Scientist: I'm looking at a 67-residue minibinder against a type III secretion system chaperone from Celeribacter.

Starting design: MEEPSEEIKRLMLKLLYHLARFLRRRHRRNDGDDDDDDEEQYRREMQELYEQLFKKFEKIEEILEKQ

Target: MKVLRGLRMLPSKDRHYSLPGMSMKHDTQFRGQVNTALEVVFAENVASFALDTDGLVTIGFEADGGEPVDVTLQADAQARTVLAWAEICRAHEAESRVILRALKMNFFALSPTGAFIAYDPARAALQLCYETGERVVRPEELDRFLGAFVAGVEAARRALREDVVPTSAPLAGEMGALLIRG

Structure prediction before any mutation:
Amino acid sequence: MKVLRGLRMLPSKDRHYSLPGMSMKHDTQFRGQVNTALEVVFAENVASFALDTDGLVTIGFEADGGEPVDVTLQADAQARTVLAWAEICRAHEAESRVILRALKMNFFALSPTGAFIAYDPARAALQLCYETGERVVRPEELDRFLGAFVAGVEAARRALREDVVPTSAPLAGEMGALLIRG
Amino acid sequence: MEEPSEEIKRLMLKLLYHLARFLRRRHRRNDGDDDDDDEEQYRREMQELYEQLFKKFEKIEEILEKQ
């Protein structure tokens, strides 16, 4: 996985993703561990990344021949988890059958993986979401997680746009291994 | 007068919003090392929600096929 561009941390505009629902106060150890892992994973990147005071950071990835994937991470220090999300569809422009397809993917994908699709009304977008445990404080695990998540976002975008019948089988490969935390 | 495809789209988006909060909560409980009763309750709730949504999907597909 490569980071081809850095994104600045979003200022405190209306950028909070309301679906996770929680802004946790500090556990400076967990956030510090996540920040250390980010520093290691992106050590050779021109831009550096760190969680803001709300535990959020957004990292831009470029895909070969595809649209950029802007991944937002939210650390929950109390639960010691990291939630990732990224846009897979603009809801206002999407046909109803695309939204139905996302609903079907949501139910099938949740049985084996822990990923889910959420509607973000503030951005009028469908977000692919995945929550992972504290293993991502290890840089190798964070790097693997980010790579698999970006690949999952690209697969979900393809499935929604290409009018392909949703199935969990394509996700069971690369993303499934990481989502099992193996 | 009737805009069933737009009303249905809005309802599906509401489901995606509310369902995500439910699913996230259940995933945390499953990861939280609770006993087997919590896992079985999660599966039962997901199955019931899935069945209810399937009934609505059939009606939604009928409306969309008119287009």
């Amino acid at each position: 996985m490569k980071v081809l561009r850095g994104l600045r941390m979003l200022p405190s505009k209306d950028r909070h993703y309301s679906l996770p629902g929680m802004s946790m106060k500090h556990d400076t150890q967990f956030r510090g561990q996540v920040n250390t892992a980010l520093e290691v994973v992106f050590a050779e990147n021109v831009a550096s990344f760190a969680l803001d005071t709300d535990g959020l950071v957004t990292i831009g990835f470029e895909a070969d021949g595809g649209e950029p994937v802007d991944v937002t991470l939210q650390a929950d220090a109390q639960a010691r988890t990291v939630l990732a999300w990224a846009e897979i569809c603009r809801a206002h422009e999407a046909e109803s059958r695309v939204i139905l397809r996302a609903l079907k993917m949501n139910f099938f994908a949740l049985s084996p993986t822990g990923a889910f699709i959420a509607y973000d009304p503030a951005r009028a977008a469908l977000q692919l979401c995945y929550e992972t445990g504290e293993r991502v404080v290890r840089p190798e695990e964070l790097d693997r997680f980010l790579g698999a998540f970006v690949a999952g976002v690209e697969a979900a975008r393809r499935a929604l746009r290409e009018d392909v019948v949703p199935t969990s089988a394509p996700l069971a490969g690369e993303m499934g291994a990481l989502l099992i935390r193996g | 007068m009737e805009e069933p495809s737009e009303e249905i789209k809005r309802l599906m988006l509401k489901l995606l919003y509310h369902l995500a909060r439910f699913l996230r909560r259940r995933h945390r409980r499953n990861d939280g090392d609770d006993d087997d009763d919590d896992e079985e309750q999660y599966r039962r709730e997901m199955q019931e929600l899935y069945e209810q949504l399937f009934k609505k999907f059939e009606k939604i597909e009928e409306i969309l096929e008119k287009q």

How does the design sit?

Colleague: All the structures and outcomes here are computed, not measured. The binder's first helix lays Met12, Leu13 and Leu16 on a hydrophobic patch that includes target Ile99, Leu103 and Tyr119. At one end, binder Lys9 hydrogen-bonds to the target backbone; at the other, binder Arg24 forms a salt bridge with target Glu131. The second helix sets Phe57 against target Leu100 and Leu103, and pairs Glu61 with target Lys104.

Scientist: What happens with p.Met12Leu, p.Ala20Gly, p.Arg26Val and p.Gln52Pro in the binder?

Colleague: This mutant ranks higher and becomes the baseline, the design that further replacements build on. Leu12 covers the same target residues as methionine, with a less flexible side chain. Gly20 only grazes target Phe116 and Ala118, where alanine packed, while binder Leu16 now reaches that Ala118, perhaps because the helix can settle closer. Binder positions 26 and 52 stay off the interface. No single replacement can be credited.

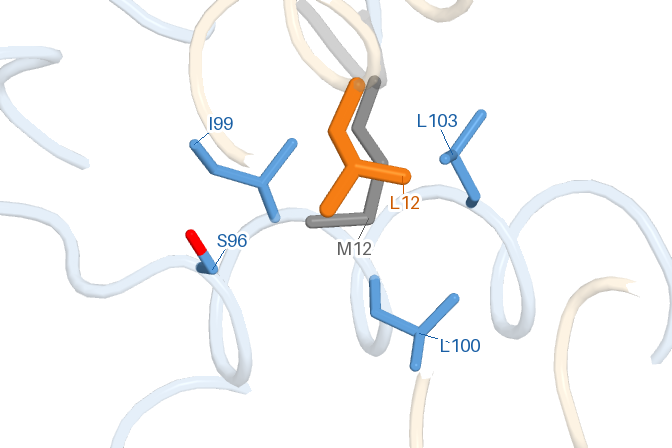
The p.Met12Leu site, with the old side chain gray, the new one orange, and target Ser96, Ile99, Leu100 and Leu103 blue. Here and below, any dashes link polar atoms that lie close in one sampled model; only those that persist from model to model count as bonds in the text.

Scientist: What about p.Glu6Lys, p.Asn30Ile and p.Leu64Val?

Colleague: Predicted affinity decreases, so the baseline stays. Binder positions 6 and 30 have no lasting target contact either way. On the second helix, Val64 keeps leucine's contacts with target Ser96 and Arg97 and adds Leu100, so the contacts don't explain the drop.

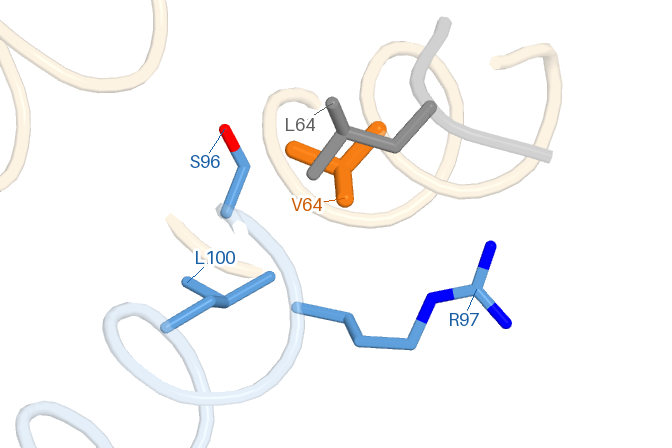
The p.Leu64Val site beside target Ser96, Arg97 and Leu100.

Scientist: And p.Asn30Ile with p.Asp31Ile and p.Lys66Ala?

Colleague: That is a better predicted binder, and all three are kept. Binder Asp31 touched target Thr132 and hydrogen-bonded to the backbone of Gly133; isoleucine instead lies against target Glu131 and Thr132. Binder His27 and Arg28 also engage that glutamate now. Removing a negative charge near an acidic residue may help, though the other two replacements, both off the interface, could contribute.

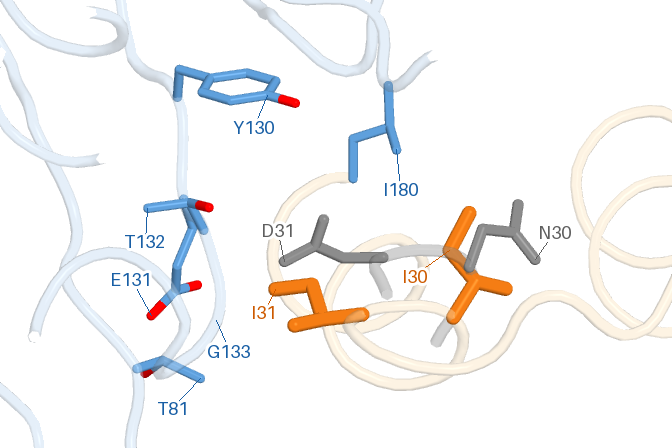
The p.Asp31Ile and p.Asn30Ile sites, with target Glu131, Thr132 and Gly133.

Scientist: How do p.Leu16Ile, p.Phe54Met and p.Leu64Tyr fare?

Colleague: The mutant ranks far lower and is dropped. It has no reliable pose, so only the old contacts can guide us. Binder Leu16 nestles among target Leu103, Ile117, Tyr119 and Leu126, where a side chain branched nearer the backbone may fit badly. But binder Phe54 also meets target Phe107 and Phe108, and binder Leu64 meets target Ser96 and Arg97, so the cause is open.

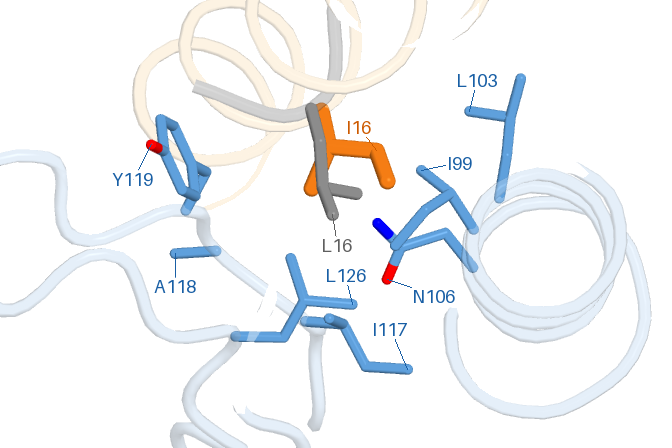
The p.Leu16Ile site among target Leu103, Ile117, Tyr119 and Leu126.

Scientist: What do p.Gly20Ala, p.Arg24Tyr and p.Pro52Ala do?

Colleague: They are predicted to impair binding greatly, and the binder's placement becomes uncertain. Tyrosine cannot reproduce the salt bridge from binder Arg24 to target Glu131, which is a plausible cause. Alanine at binder position 20, near target Phe116, was accommodated in the starting design, and binder Pro52 had no steady partner. The baseline holds.

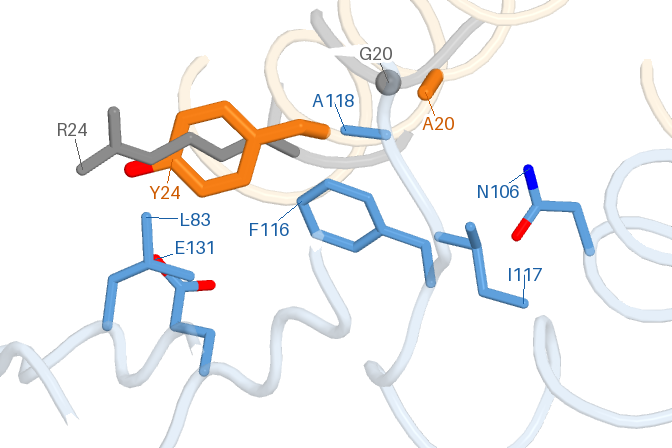
The p.Arg24Tyr and p.Gly20Ala sites, with target Phe116, Ala118 and Glu131.

Scientist: And p.Lys9Glu, p.Arg28Phe and p.Phe54Ile?

Colleague: This is a much poorer predicted binder, with no trustworthy pose, and it is set aside. Binder Lys9 donates hydrogen bonds to the backbone of target Ala91 and Ala94, which glutamate cannot do. Binder Arg28 pairs with target Asp76 and Glu131, which takes a positive charge. Ile54 also removes the binder's ring beside target Phe107 and Phe108. Any of these could matter.

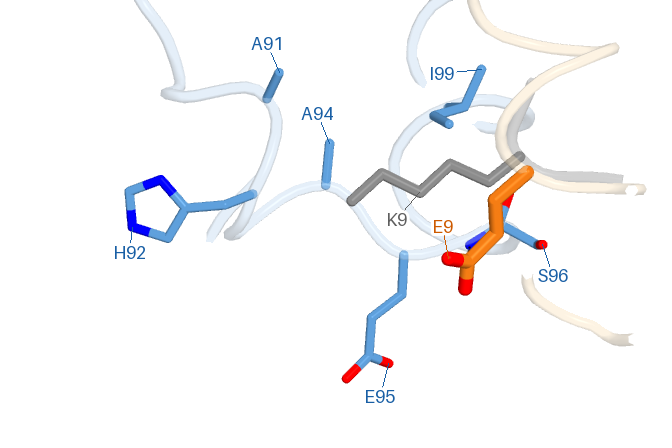
The p.Lys9Glu site near target Ala91, His92, Ala94 and Glu95.

Scientist: What about p.Leu15Glu, p.Tyr17Val and p.Phe54Met?

Colleague: The predicted effect is negative, so none is kept. Binder Glu15 still touches target Leu103, but puts a charge against a hydrophobic side chain. Binder Val17 still meets target Tyr119 and Pro121, with less surface to offer. Binder Met54 retains target Phe108 but loses Phe107. Each may cost something, though methionine here evidently permits a defined pose.

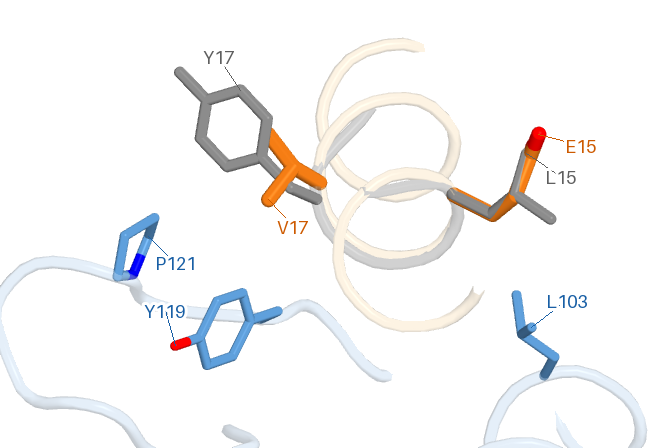
The p.Tyr17Val and p.Leu15Glu sites, with target Leu103, Tyr119 and Pro121.

Scientist: How about p.Ser5Tyr, p.Tyr17Pro and p.Phe54Ile?

Colleague: Predicted affinity decreases sharply, no dependable pose emerges, and the baseline stays. Pro17 may distort the binder's first helix, besides removing the ring that lay on target Tyr119 and Pro121. Ile54 again gives up the binder's aromatic contact with target Phe107 and Phe108. Binder Ser5 made a backbone hydrogen bond with target Ser96, which a bulky tyrosine might disturb.

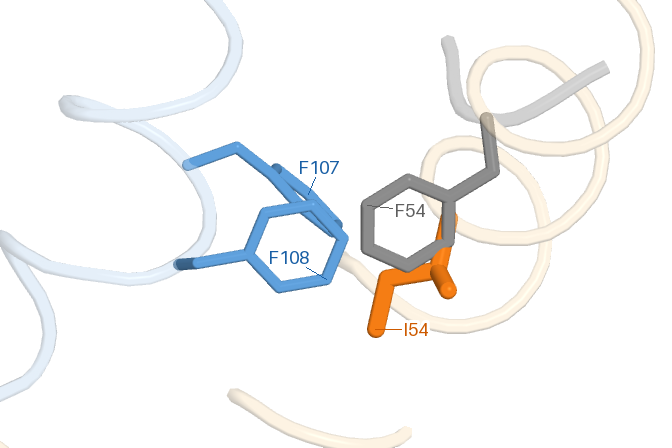
The p.Phe54Ile site beside target Phe107 and Phe108.

Scientist: What comes of p.Leu13Phe, p.Leu15Asp, p.Tyr50Phe and p.Glu61Asn?

Colleague: The mutant ranks far lower and is discarded, its placement unresolved. Binder Leu13 fitted against target Ile99 and Tyr119, where phenylalanine may be too large, and binder Asp15 would bring charge to target Leu103. On the second helix, Phe50 lacks the hydroxyl for a hydrogen bond to that leucine's backbone, and Asn61 cannot form the salt bridge to target Lys104. Their effects can't be separated.

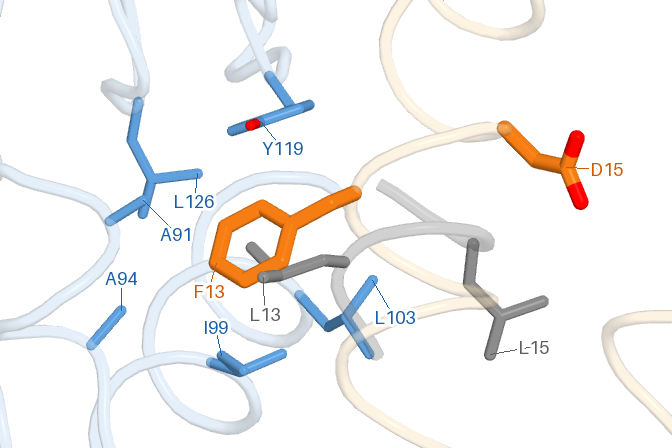
The p.Leu13Phe and p.Leu15Asp sites, with target Ile99, Leu103 and Tyr119.

Scientist: And p.Leu19Tyr, p.Gln47Met and p.Tyr50Trp?

Colleague: The predicted effect is strongly negative, so the baseline is unchanged. Binder Met47 rests on target Phe107, which glutamine only brushed. Binder Trp50 lies against target Leu103, Asn106 and Phe107, but without tyrosine's hydrogen bond, and binder Tyr19 loses leucine's contact with target Asn106. Larger rings may fit this region poorly despite the added packing.

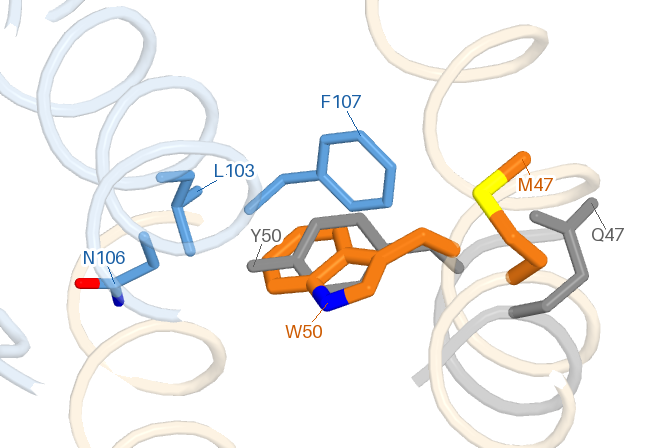
The p.Tyr50Trp and p.Gln47Met sites, with target Leu103, Asn106 and Phe107.

Scientist: What does p.Gln47Lys do alone?

Colleague: It is predicted to improve binding and joins the baseline. Glutamine on the second helix skimmed target Phe107, whereas lysine has no persistent partner. Elsewhere, binder His27 shifts from target Glu131 to Phe116. The gain belongs to this replacement, but the contacts don't account for it.

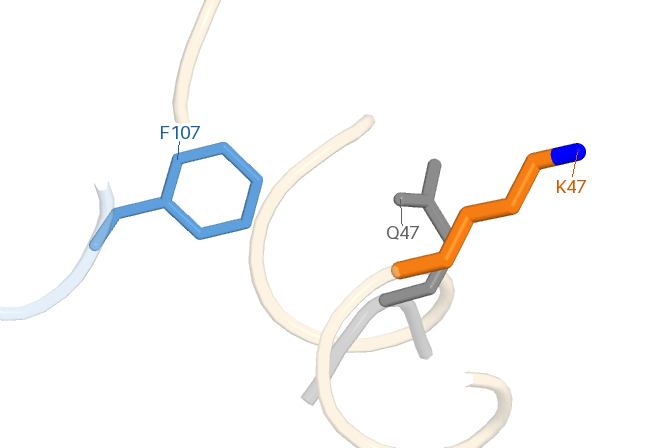
The p.Gln47Lys site with target Phe107.

Scientist: What about p.His18Asp, p.Glu39Asp and p.Glu58Lys?

Colleague: Predicted affinity increases, and all three carry forward. None of these positions holds a target contact before or after. Elsewhere, binder Leu16 gains target Ala102, binder Leu19 gains target Phe107, and binder His27 regains its hydrogen bond to the backbone of target Glu131. Other contacts disappear, including binder Leu12 with target Leu103. The benefit is presumably indirect.

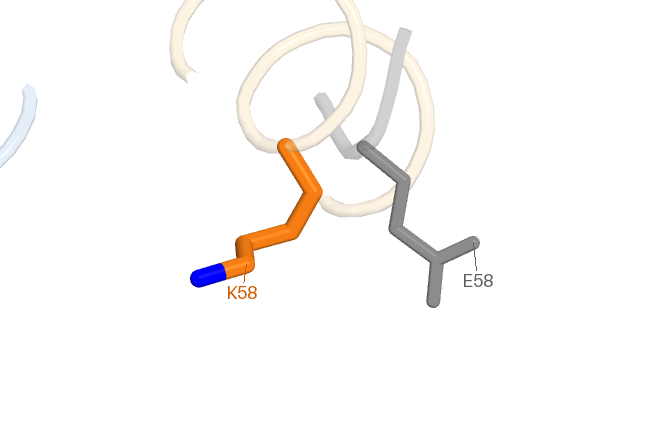
The p.Glu58Lys site, with the old binder laid onto the new pose and no target residue near enough to draw.

Scientist: And p.Phe22Tyr?

Colleague: It ranks about the same and isn't adopted. Neither ring at this first-helix position engages the target steadily, so the added hydroxyl probably has little to do. Binder Ile31 picks up target Thr81, without evident benefit.

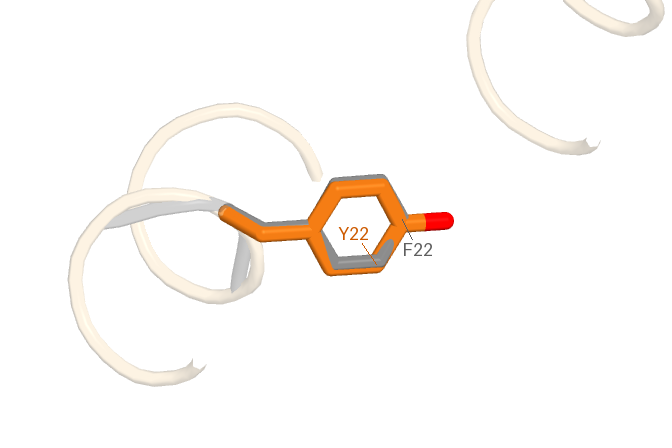
The p.Phe22Tyr site, with no target residue near enough to draw.

Scientist: How does p.Leu53Phe fare?

Colleague: It is a poorer predicted binder, so leucine stays. The new ring on the second helix presses on target Phe107, which leucine scarcely reached. However, binder Leu16 loses target Ala102, and binder His27 trades target Glu131 for Phe116. Extra bulk here may shift how the first helix sits.

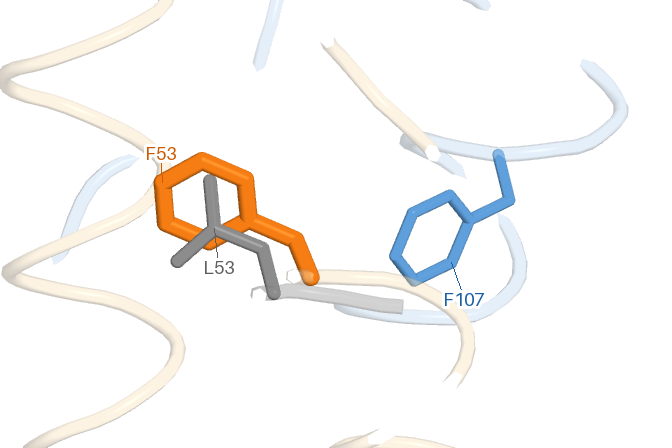
The p.Leu53Phe site beside target Phe107.

Scientist: What happens with p.Leu19Phe, p.Arg24Tyr and p.Leu64Val?

Colleague: Predicted affinity decreases greatly, and the baseline stands. Binder Tyr24 stays on target Phe116 but loses Glu131 and the salt bridge. Binder Phe19 keeps target Asn106 and Phe107, while binder Val64 keeps target Leu100 but loses Ser96. Both mutants containing p.Arg24Tyr rank far lower, suggesting that the arginine matters, though neither isolates it.

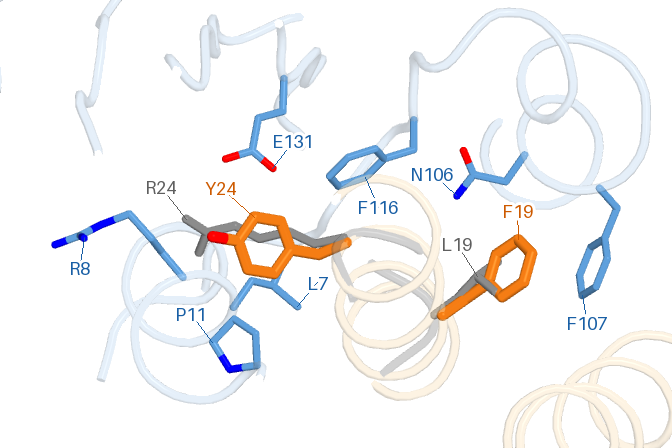
The p.Arg24Tyr and p.Leu19Phe sites near target Asn106, Phe107, Phe116 and Glu131, with the old binder laid onto the new pose.

Scientist: And p.Leu12Asn, p.Leu13Met, p.Leu15Met and p.Tyr50Phe?

Colleague: This mutant ranks far lower, lacks a reliable pose and is dropped. Binder Leu12 covered target Ile99 and Leu100, a surface that probably suits polar asparagine poorly. Flexible methionines replace the leucines on target Ile99, Tyr119 and Leu103, and binder Tyr50, against target Phe107, loses its hydroxyl. These may contribute too.

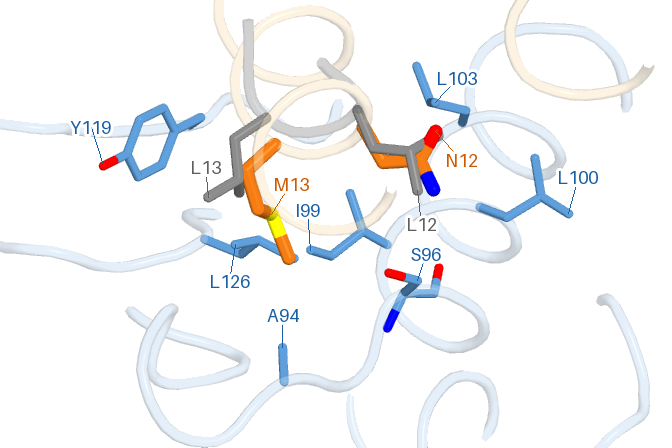
The p.Leu13Met and p.Leu12Asn sites near target Ile99, Leu100 and Tyr119, with the mutant laid onto the earlier design's pose.

Scientist: Which design is best overall?

Colleague: The one carrying p.Met12Leu, p.His18Asp, p.Ala20Gly, p.Arg26Val, p.Asn30Ile, p.Asp31Ile, p.Glu39Asp, p.Gln47Lys, p.Gln52Pro, p.Glu58Lys and p.Lys66Ala. It ranks far higher than the start, and its interface is predicted with confidence.

Final design: MEEPSEEIKRLLLKLLYDLGRFLRRVHRRIIGDDDDDDDEQYRREMKELYEPLFKKFKKIEEILEAQ

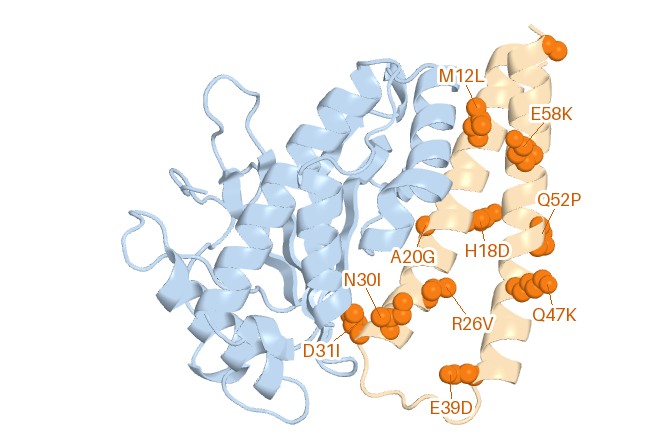
The final complex, with the target pale blue, the binder pale orange and side chains that differ from the start as orange spheres.

Scientist: So what does this target want from a binder?

Colleague: The predictions favor a hydrophobic center with charged anchors around it. On the first helix, that means leucines at 12, 13, 15 and 16 over the patch around target Ile99, Leu103 and Tyr119, flanked by binder Tyr17, Leu19 and Leu23. On the second, aromatic Tyr50, Phe54 and Phe57 gather around target Phe107 and Phe108.

For anchors, they favor binder Lys9 against the target backbone, binder Arg24 and Arg28 facing target Glu131, and binder Glu61 opposite target Lys104. A nonpolar residue at binder position 31 also appears preferable to an acid.

They argue against polar or charged residues among the central leucines, proline at binder position 17, removing the anchors' charges, and extra bulk at binder positions 19, 50 and 53. Of those warnings, only the one at 53 comes from a single replacement; the rest are inferred from combinations.